Phosphoribosyl-AMP cyclohydrolase is a bacterial enzyme of histidine biosynthesis.

The target sequence, which may represent one domain, is: MDEQRDTTDRFLPRFDAAGLVTAIVVDADTQALLMVAHMNADAIEATRATGQAHFWSRSRSALWRKGETSGNGLTLVEMRVDCDQDALLLRVKPAGPACHTGRRSCFYRRVEADGGLTFLADDAQG

The starting design, an 81-residue minibinder, is: GPPPAYPFQNPAYRQRQKPAYRRVLERQRARLEARKEELLRQLRSGEARGRERRRLIRDLRDVLEDMDNFLEGNIERFFPQ

Here is the predicted structure of the unmutated complex.
Amino acid sequence: MDEQRDTTDRFLPRFDAAGLVTAIVVDADTQALLMVAHMNADAIEATRATGQAHFWSRSRSALWRKGETSGNGLTLVEMRVDCDQDALLLRVKPAGPACHTGRRSCFYRRVEADGGLTFLADDAQG
Amino acid sequence: GPPPAYPFQNPAYRQRQKPAYRRVLERQRARLEARKEELLRQLRSGEARGRERRRLIRDLRDVLEDMDNFLEGNIERFFPQ
């Protein structure tokens, strides 16, 4: 498959050697960055088929649906792809906290110039 | 309110997509079964000891949890009786 991925109107995900693309997840209403995860072809198909975000876990080598245990699922509003089609942007409506820590975003800490971390207030996360 | 959602949010669209999702679930089941059988083979071989053996047991537990949580939970959610 040698089509130019940045000029085509076809969805041709460019999977890495492990069969994965990066998935960037944002709140469709607030634009807050919620989390980053990985998707293989099955995760993409499952997400498009159900309207619920599915991801691939490298550590478990398994497909998982966000919120399958907690109920804090991510309902898909829109899926966009980057210029060379190796990353996806999932714009979602979260049912609850998107981070397993109970925070709205997994990006709840700032890296300081001295290398330390500062926890952000809830409305500043993401 | 926000603009009308993409087809993914449409219940009729999701109903039409159920066969595709069932095929994804079947592939996931096959992957989990193959991983389970491989882990069992390694444990039955008797070669793994100590920390390596405990890792294999943990991985097997994780596979069984994934089979229960992902497959069973999503079947009922998207294919209710």
């Amino acid at each position: 498959m040698d089509e130019q991925r940045d000029t085509t109107d076809r969805f041709l995900p460019r999977f890495d050697a492990a069969g994965l693309v990066t998935a960037i997840v944002v709140d469709a209403d607030t634009q807050a960055l919620l989390m980053v995860a990985h998707m293989n072809a099955d995760a993409i198909e499952a997400t498009r088929a159900t309207g619920q975000a599915h991801f691939w876990s490298r550590s478990r080598s398994a497909l998982w649906r966000k919120g399958e245990t907690s109920g804090n699922g991510l309902t898909l509003v829109e899926m966009r792809v980057d210029c060379d089609q190796d990353a996806l942007l999932l714009r979602v409506k979260p049912a609850g906290p998107a981070c397993h820590t109970g925070r709205r975003s997994c990006f709840y800490r700032r890296v300081e110039a001295d290398g330390g971390l500062t926890f952000l207030a809830d409305d500043a996360q993401g | 309110g926000p603009p009308p959602a993409y087809p993914f949010q449409n219940p009729a669209y999701r109903q039409r997509q159920k066969p595709a999702y069932r095929r994804v679930l079947e592939r996931q089941r096959a992957r989990l079964e193959a991983r389970k059988e491989e882990l069992l083979r390694q444990l039955r071989s008797g070669e793994a000891r100590g920390r390596e053996r405990r890792r294999l047991i943990r991985d097997l537990r994780d596979v069984l949890e994934d089979m229960d949580n992902f497959l069973e939970g999503n079947i009922e959610r998207f294919f209710p009786q």

The target site combines a helical stretch from Asp42 to Thr50 with strands bearing His54, Trp56, Leu63, Arg65 and Leu76, and loops bearing Arg60, Glu68 and Thr69. The binder meets it with an N-terminal loop and two helices. Every structure and effect on binding described here comes from computation rather than experiment. Each variant mutates the working design, the best binder so far, and is compared with it.

## Variant 1: Leu32→His

Leu32, in the binder's first helix, only grazes target Ala62. With histidine there, the modelled interaction is essentially unchanged. His32 is just as peripheral, which probably explains the indifference, and leucine stays.

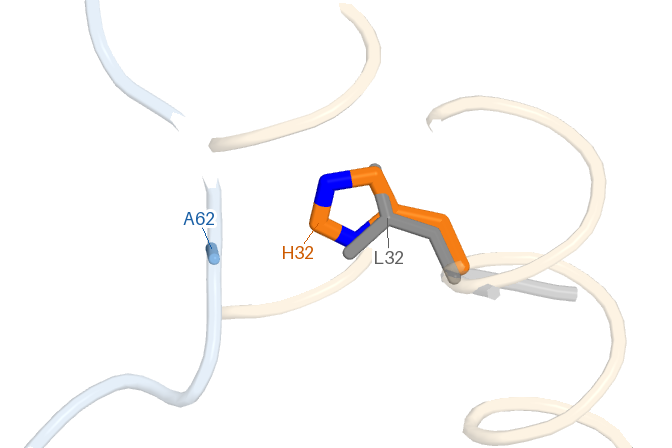
Leu32→His beside target Ala62, with the old side chain gray, the new one orange and target residues blue. Only one of the repeated predictions is pictured each time, with dashes for its possible hydrogen bonds; a bond that most other predictions lack is treated as absent in the text.

## Variant 2: Gln17→Ser

Gln17, in the first helix, rests against target Ala49. Shortening it leaves predicted binding about level. Serine keeps the contact, suggesting that the long amide side chain adds little. The working design is unchanged.

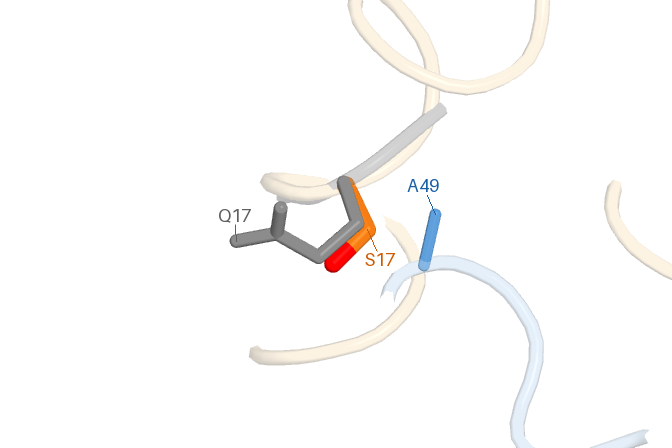
Gln17→Ser with target Ala49.

## Variant 3: Val24→Lys, Phe70→Gln

Val24, in the first helix, lies against target Asp42 and Glu45. Phe70, in the second, sits among target His54, Leu63, Trp64 and Glu68. The modelled interaction becomes far weaker, no reliable placement emerges, and the pair is dropped. Glutamine may cover that largely nonpolar patch poorly, but lysine could also be responsible.

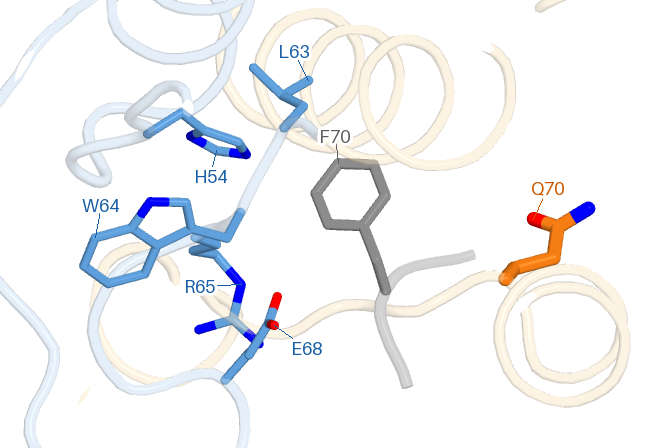
Phe70→Gln, overlaid on the earlier pose, with target His54, Leu63, Trp64, Arg65 and Glu68.

## Variant 4: Phe78→Tyr

Phe78, in the second helix, contacts target Thr50 and Arg65. Adding a hydroxyl makes little difference to predicted binding. Tyr78 keeps these contacts, reaches target Gln52 and hydrogen-bonds to Arg65, perhaps gaining no more than it gives up in hydration. Phenylalanine is retained.

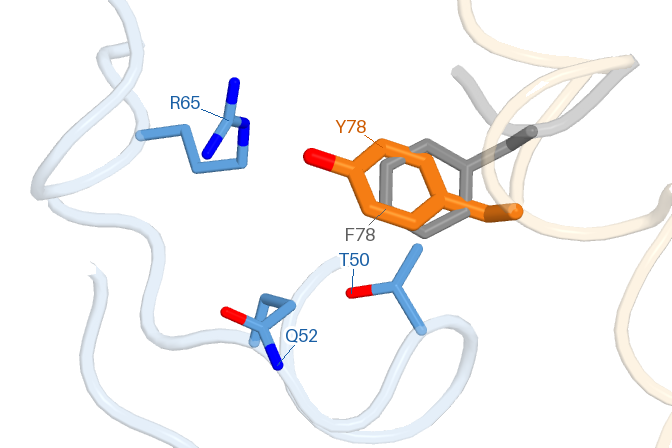
Phe78→Tyr with target Thr50, Gln52 and Arg65.

## Variant 5: Phe70→Ile

Here the ring lying against target His54, Leu63, Trp64 and Glu68 is the only thing replaced. The modelled interaction weakens sharply and the binder's position becomes uncertain, so Phe70 stays. Hydrophobicity alone seems insufficient, since a shorter, branched side chain probably cannot match a flat ring's coverage.

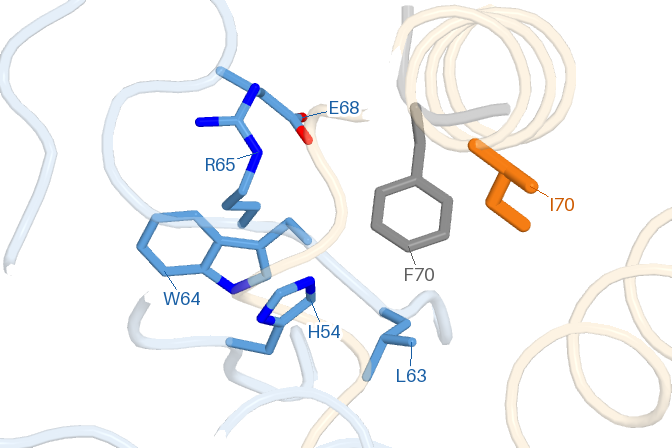
Phe70→Ile, overlaid on the earlier pose, with target His54, Leu63, Trp64, Arg65 and Glu68.

## Variant 6: Gln28→Ser

Gln28, in the first helix, leans on target Leu63. The modelled interaction gets stronger, and Ser28 enters the working design. Serine hardly reaches Leu63, so new contacts do not explain the gain. Withdrawing a bulky polar group from beside a nonpolar residue may let the helix settle better.

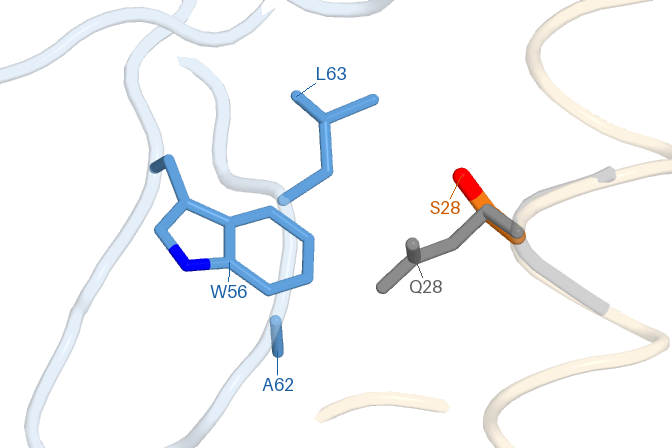
Gln28→Ser with target Trp56, Ala62 and Leu63.

## Variant 7: Gln17→Ile, Val24→His, Asn69→Val, Asn74→Trp

Gln17 touches target Ala49, and Val24 meets target Asp42, Glu45 and Ala46. In the second helix, Asn69 skims target Glu68 and Thr69, while Asn74 hydrogen-bonds to target Arg65. The combination gives a much weaker modelled interaction, without a dependable pose, and is discarded. Crowding at position 24 or 74 is plausible, but neither is isolated.

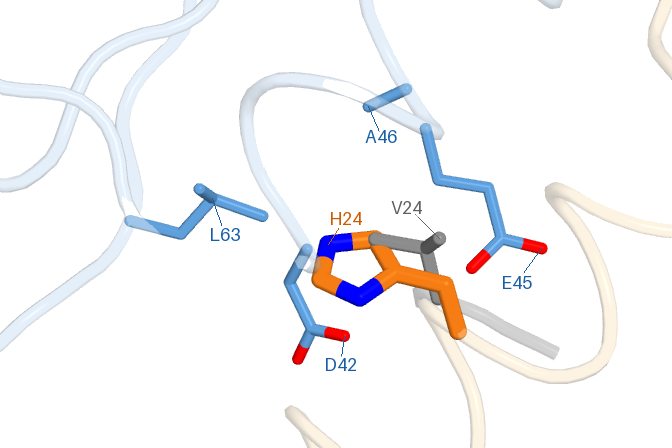
Val24→His, overlaid on the earlier pose, with target Asp42, Glu45, Ala46 and Leu63.

## Variant 8: Gln17→Ser, Arg31→His

Gln17 contacts target Ala49, while Arg31, further along the helix, forms a salt bridge with target Asp42 and lies against target Trp56. Together the mutations strengthen the modelled interaction, and both are carried forward.

Ser17 still touches Ala49. His31 gives up the salt bridge but keeps Trp56 and hydrogen-bonds to the backbone of target Ser61, and binder Ala20 now meets target Glu45. Because Gln17→Ser alone was neutral in an earlier background, the compact, hydrogen-bonding histidine is the likelier source of the gain.

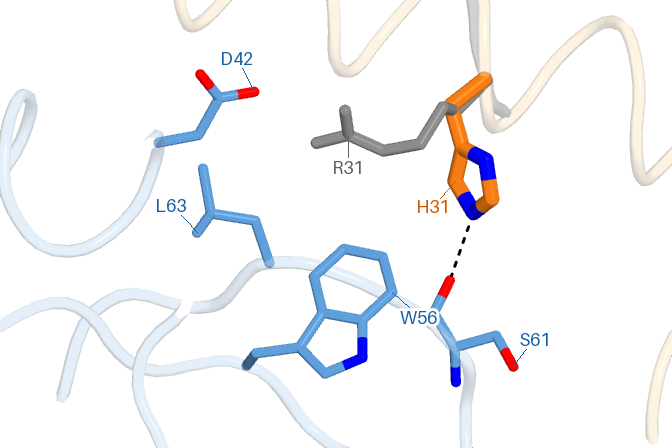
Arg31→His with target Asp42, Trp56, Ser61 and Leu63.

## Variant 9: Phe8→His, Val24→His, Arg27→Tyr, Phe70→His

Phe8, in the binder's loop, contacts target Arg48, Gly51 and Leu76. Val24 touches target Asp42 and Glu45, with which Arg27 forms salt bridges, and Phe70 covers the target patch around Leu63. The modelled interaction is far weaker, and no convincing complex results. With nonpolar packing and charge pairing disturbed together, the cause cannot be assigned. None is kept.

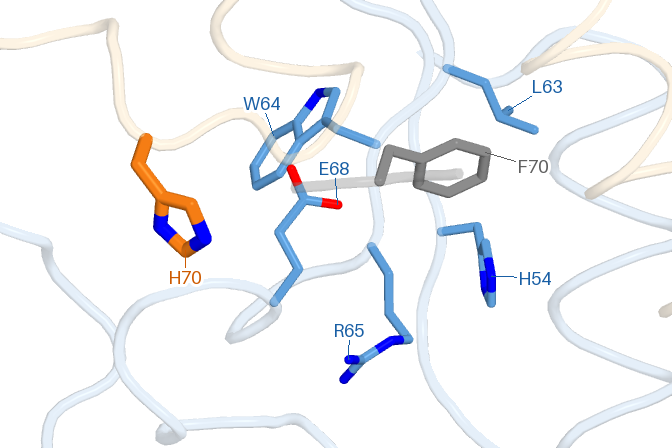
Phe70→His, overlaid on the earlier pose, with target His54, Leu63, Trp64, Arg65 and Glu68.

## Variant 10: Arg27→Gln

Arg27, in the first helix, pairs with target Asp42 and Glu45. This single mutation greatly weakens the modelled interaction and leaves the pose unresolved. Neutral, shorter glutamine cannot form salt bridges, which suggests that this acidic pair needs a positive partner. Arginine remains.

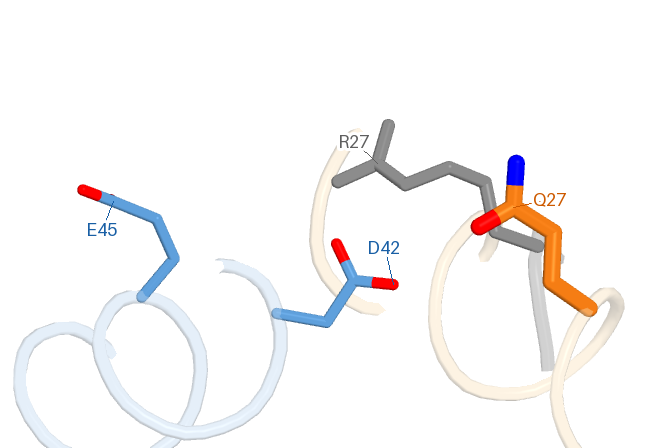
Arg27→Gln with target Asp42 and Glu45.

## Variant 11: Asn69→Arg, Arg77→Glu

In the second helix, Asn69 touches target Thr69, and Arg77 sits near the like-charged target Arg65. The modelled interaction gets weaker, so the pair is set aside. Arg69 does form a salt bridge with target Glu68 and a hydrogen bond to the target Leu63 backbone, and Glu77 pairs with Arg65. However, binder Phe70 loses contact with His54 and Arg65, and binder Asn74 stops packing against Arg65. The new charge pairs may come at the expense of existing packing.

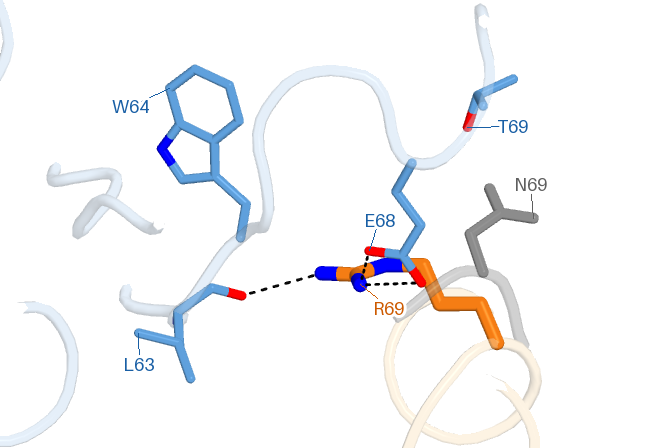
Asn69→Arg with target Leu63, Trp64, Glu68 and Thr69.

## Variant 12: Ala20→Val, Asp66→Ser

Ala20, in the first helix, touches target Glu45. Asp66, in the second, forms a salt bridge with target Arg60 but also lies near target Glu68. A much weaker modelled interaction follows, and neither mutation is kept. Val20 still meets Glu45, whereas Ser66 makes no lasting contact. The missing salt bridge is a likely cause, though valine's bulk may contribute.

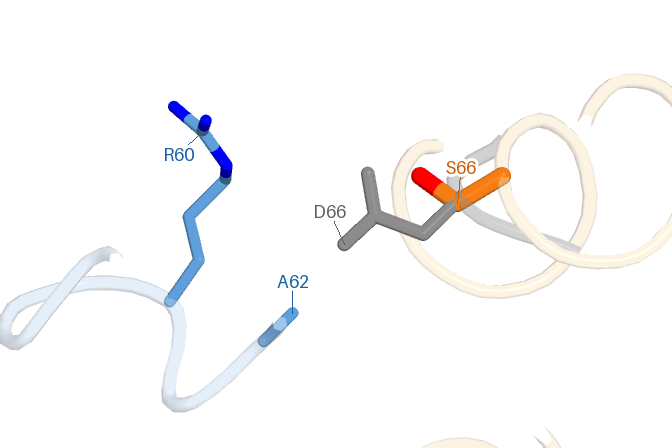
Asp66→Ser with target Arg60 and Ala62.

## Variant 13: His31→Phe, Asp66→Glu

His31 contacts target Trp56 and the target Ser61 backbone, while Asp66 pairs with target Arg60. The modelled interaction weakens markedly, and the working design stands. Phe31 touches Trp56 and Ser61 but cannot hydrogen-bond. Glu66 misses Arg60 while staying near the like-charged target Glu68, and binder Phe70 loses part of its packing. Geometry may matter as much as charge, although the mutations' effects cannot be separated.

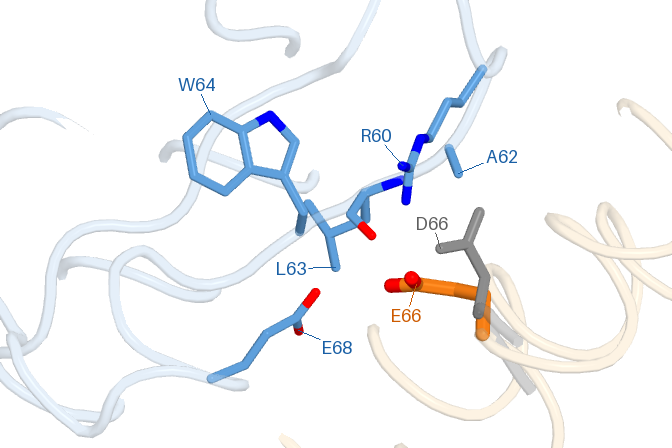
Asp66→Glu with target Arg60, Ala62, Leu63, Trp64 and Glu68.

## Variant 14: Asn74→Phe, Arg77→Glu

Asn74 hydrogen-bonds to target Arg65, and Arg77 lies close to it. Replacing both makes the modelled interaction weaker, so neither is adopted. The new residues have no persistent target contact, and binder Phe70 again loses target His54. The lost hydrogen bond may matter, but Arg77→Glu, shared with variant 11, is also suspect.

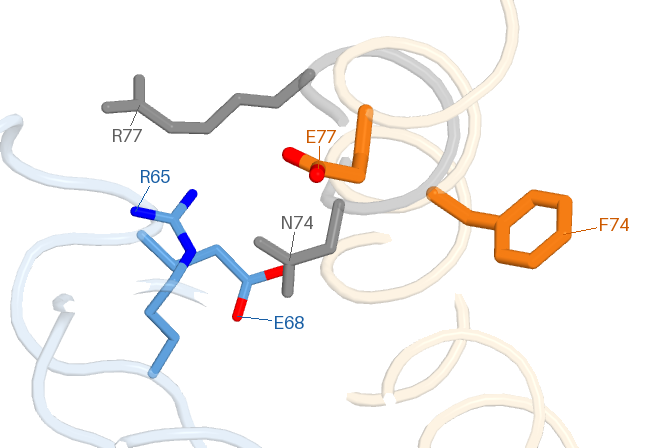
Asn74→Phe and Arg77→Glu with target Arg65 and Glu68.

## Variant 15: Tyr21→Ala, Phe78→Tyr

Tyr21, in the first helix, lies against target Ala46, Thr50 and His54 and hydrogen-bonds to His54. Phe78 also touches Thr50. The modelled interaction is much weaker, with no trustworthy pose, and the variant is dropped. Since Phe78→Tyr alone was neutral earlier, losing the ring and hydroxyl of Tyr21 is the probable cause.

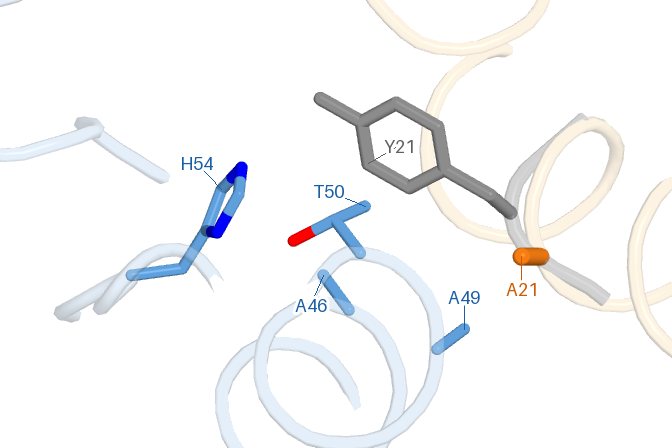
Tyr21→Ala, overlaid on the earlier pose, with target Ala46, Ala49, Thr50 and His54.

## Variant 16: Pro4→Glu, Asp62→Phe, Asn69→Arg, Ile75→Leu

Pro4, in the loop, and Ile75, in the second helix, make no stable target contact. In that helix, Asp62 touches target Arg60 and Asn69 touches target Thr69. This set yields a stronger modelled interaction, and all four mutations join the working design.

Phe62 lies against Arg60 and adds a backbone hydrogen bond to it, while binder Glu65 gains a salt bridge there. Arg69, despite approaching the like-charged Arg60, contacts target Glu68 and hydrogen-bonds to Thr69. Glu4 and Leu75 remain out of contact. Fuller engagement of these target loops may explain the gain, but no mutation can be credited alone.

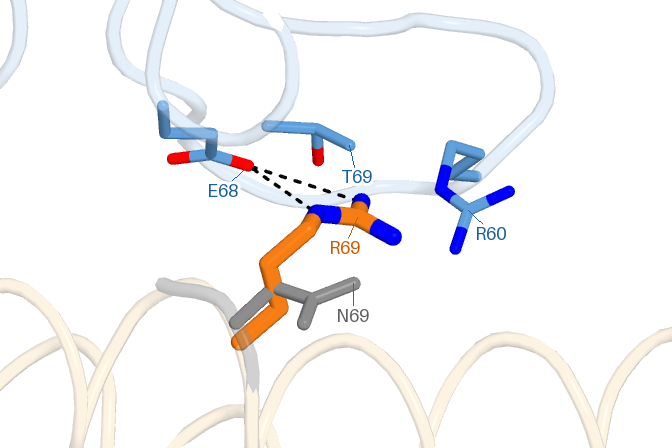
Asn69→Arg with target Arg60, Glu68 and Thr69.

## Variant 17: Asn10→Ser, Phe70→Tyr

Asn10, in the loop, has no regular target partner, while Phe70 contacts target His54, Leu63, Trp64 and Glu68. The modelled interaction gets weaker, and both mutations are rejected. Ser10 stays out of contact, and Tyr70 keeps the ring's partners and adds target Arg65, so the contacts do not account for the decline. Burying a hydroxyl could be costly, though the loop mutation cannot be excluded.

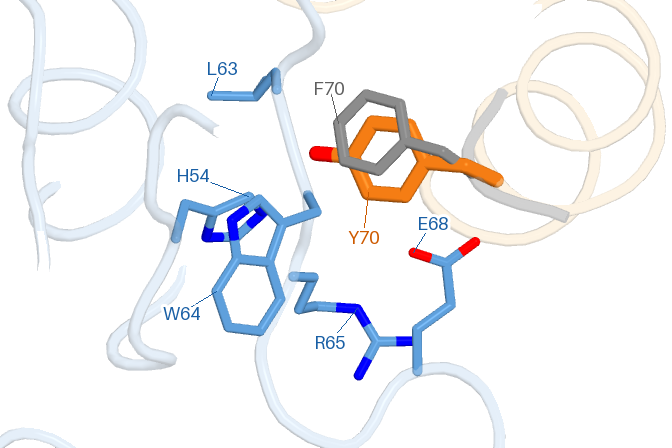
Phe70→Tyr with target His54, Leu63, Trp64, Arg65 and Glu68.

## What the target wants from a binder

The best design is variant 16, carrying Pro4→Glu, Gln17→Ser, Gln28→Ser, Arg31→His, Asp62→Phe, Asn69→Arg and Ile75→Leu. Its interface is confidently predicted, and its modelled interaction is far stronger than the starting design's.

Its sequence is: GPPEAYPFQNPAYRQRSKPAYRRVLERSRAHLEARKEELLRQLRSGEARGRERRRLIRDLRFVLEDMDRFLEGNLERFFPQ

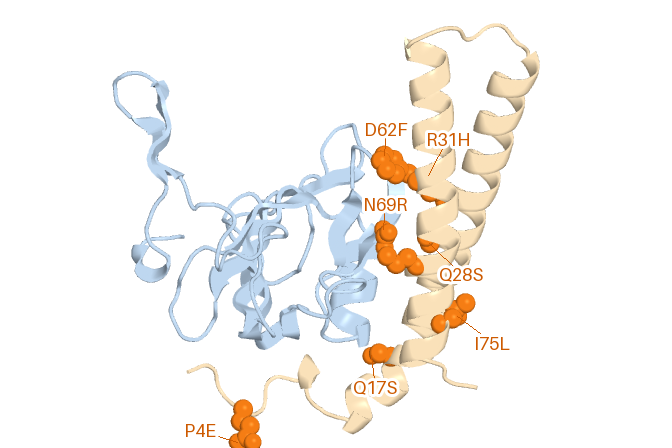
The final complex, with the target pale blue, the binder pale orange and side chains that differ from the start as orange spheres.

The predictions most clearly favor phenylalanine at binder position 70, against target His54, Leu63 and Trp64, and arginine at 27, facing target Asp42 and Glu45. Evidence from combined mutations also supports tyrosine at 21 beside target His54, compact valine at 24, aspartate at 66 for target Arg60, and asparagine at 74 for target Arg65. Small serine is favored at 28, and probably hydrogen-bonding histidine at 31. Phe62 and Arg69 are supported only as part of a group, while positions 17, 32 and 78 tolerate the single substitutions tried.

The predictions argue against removing the rings at 21 and 70, neutralizing Arg27, or giving up the salt bridge from Asp66. They also caution against adding charge pairs that disturb the packing around Phe70.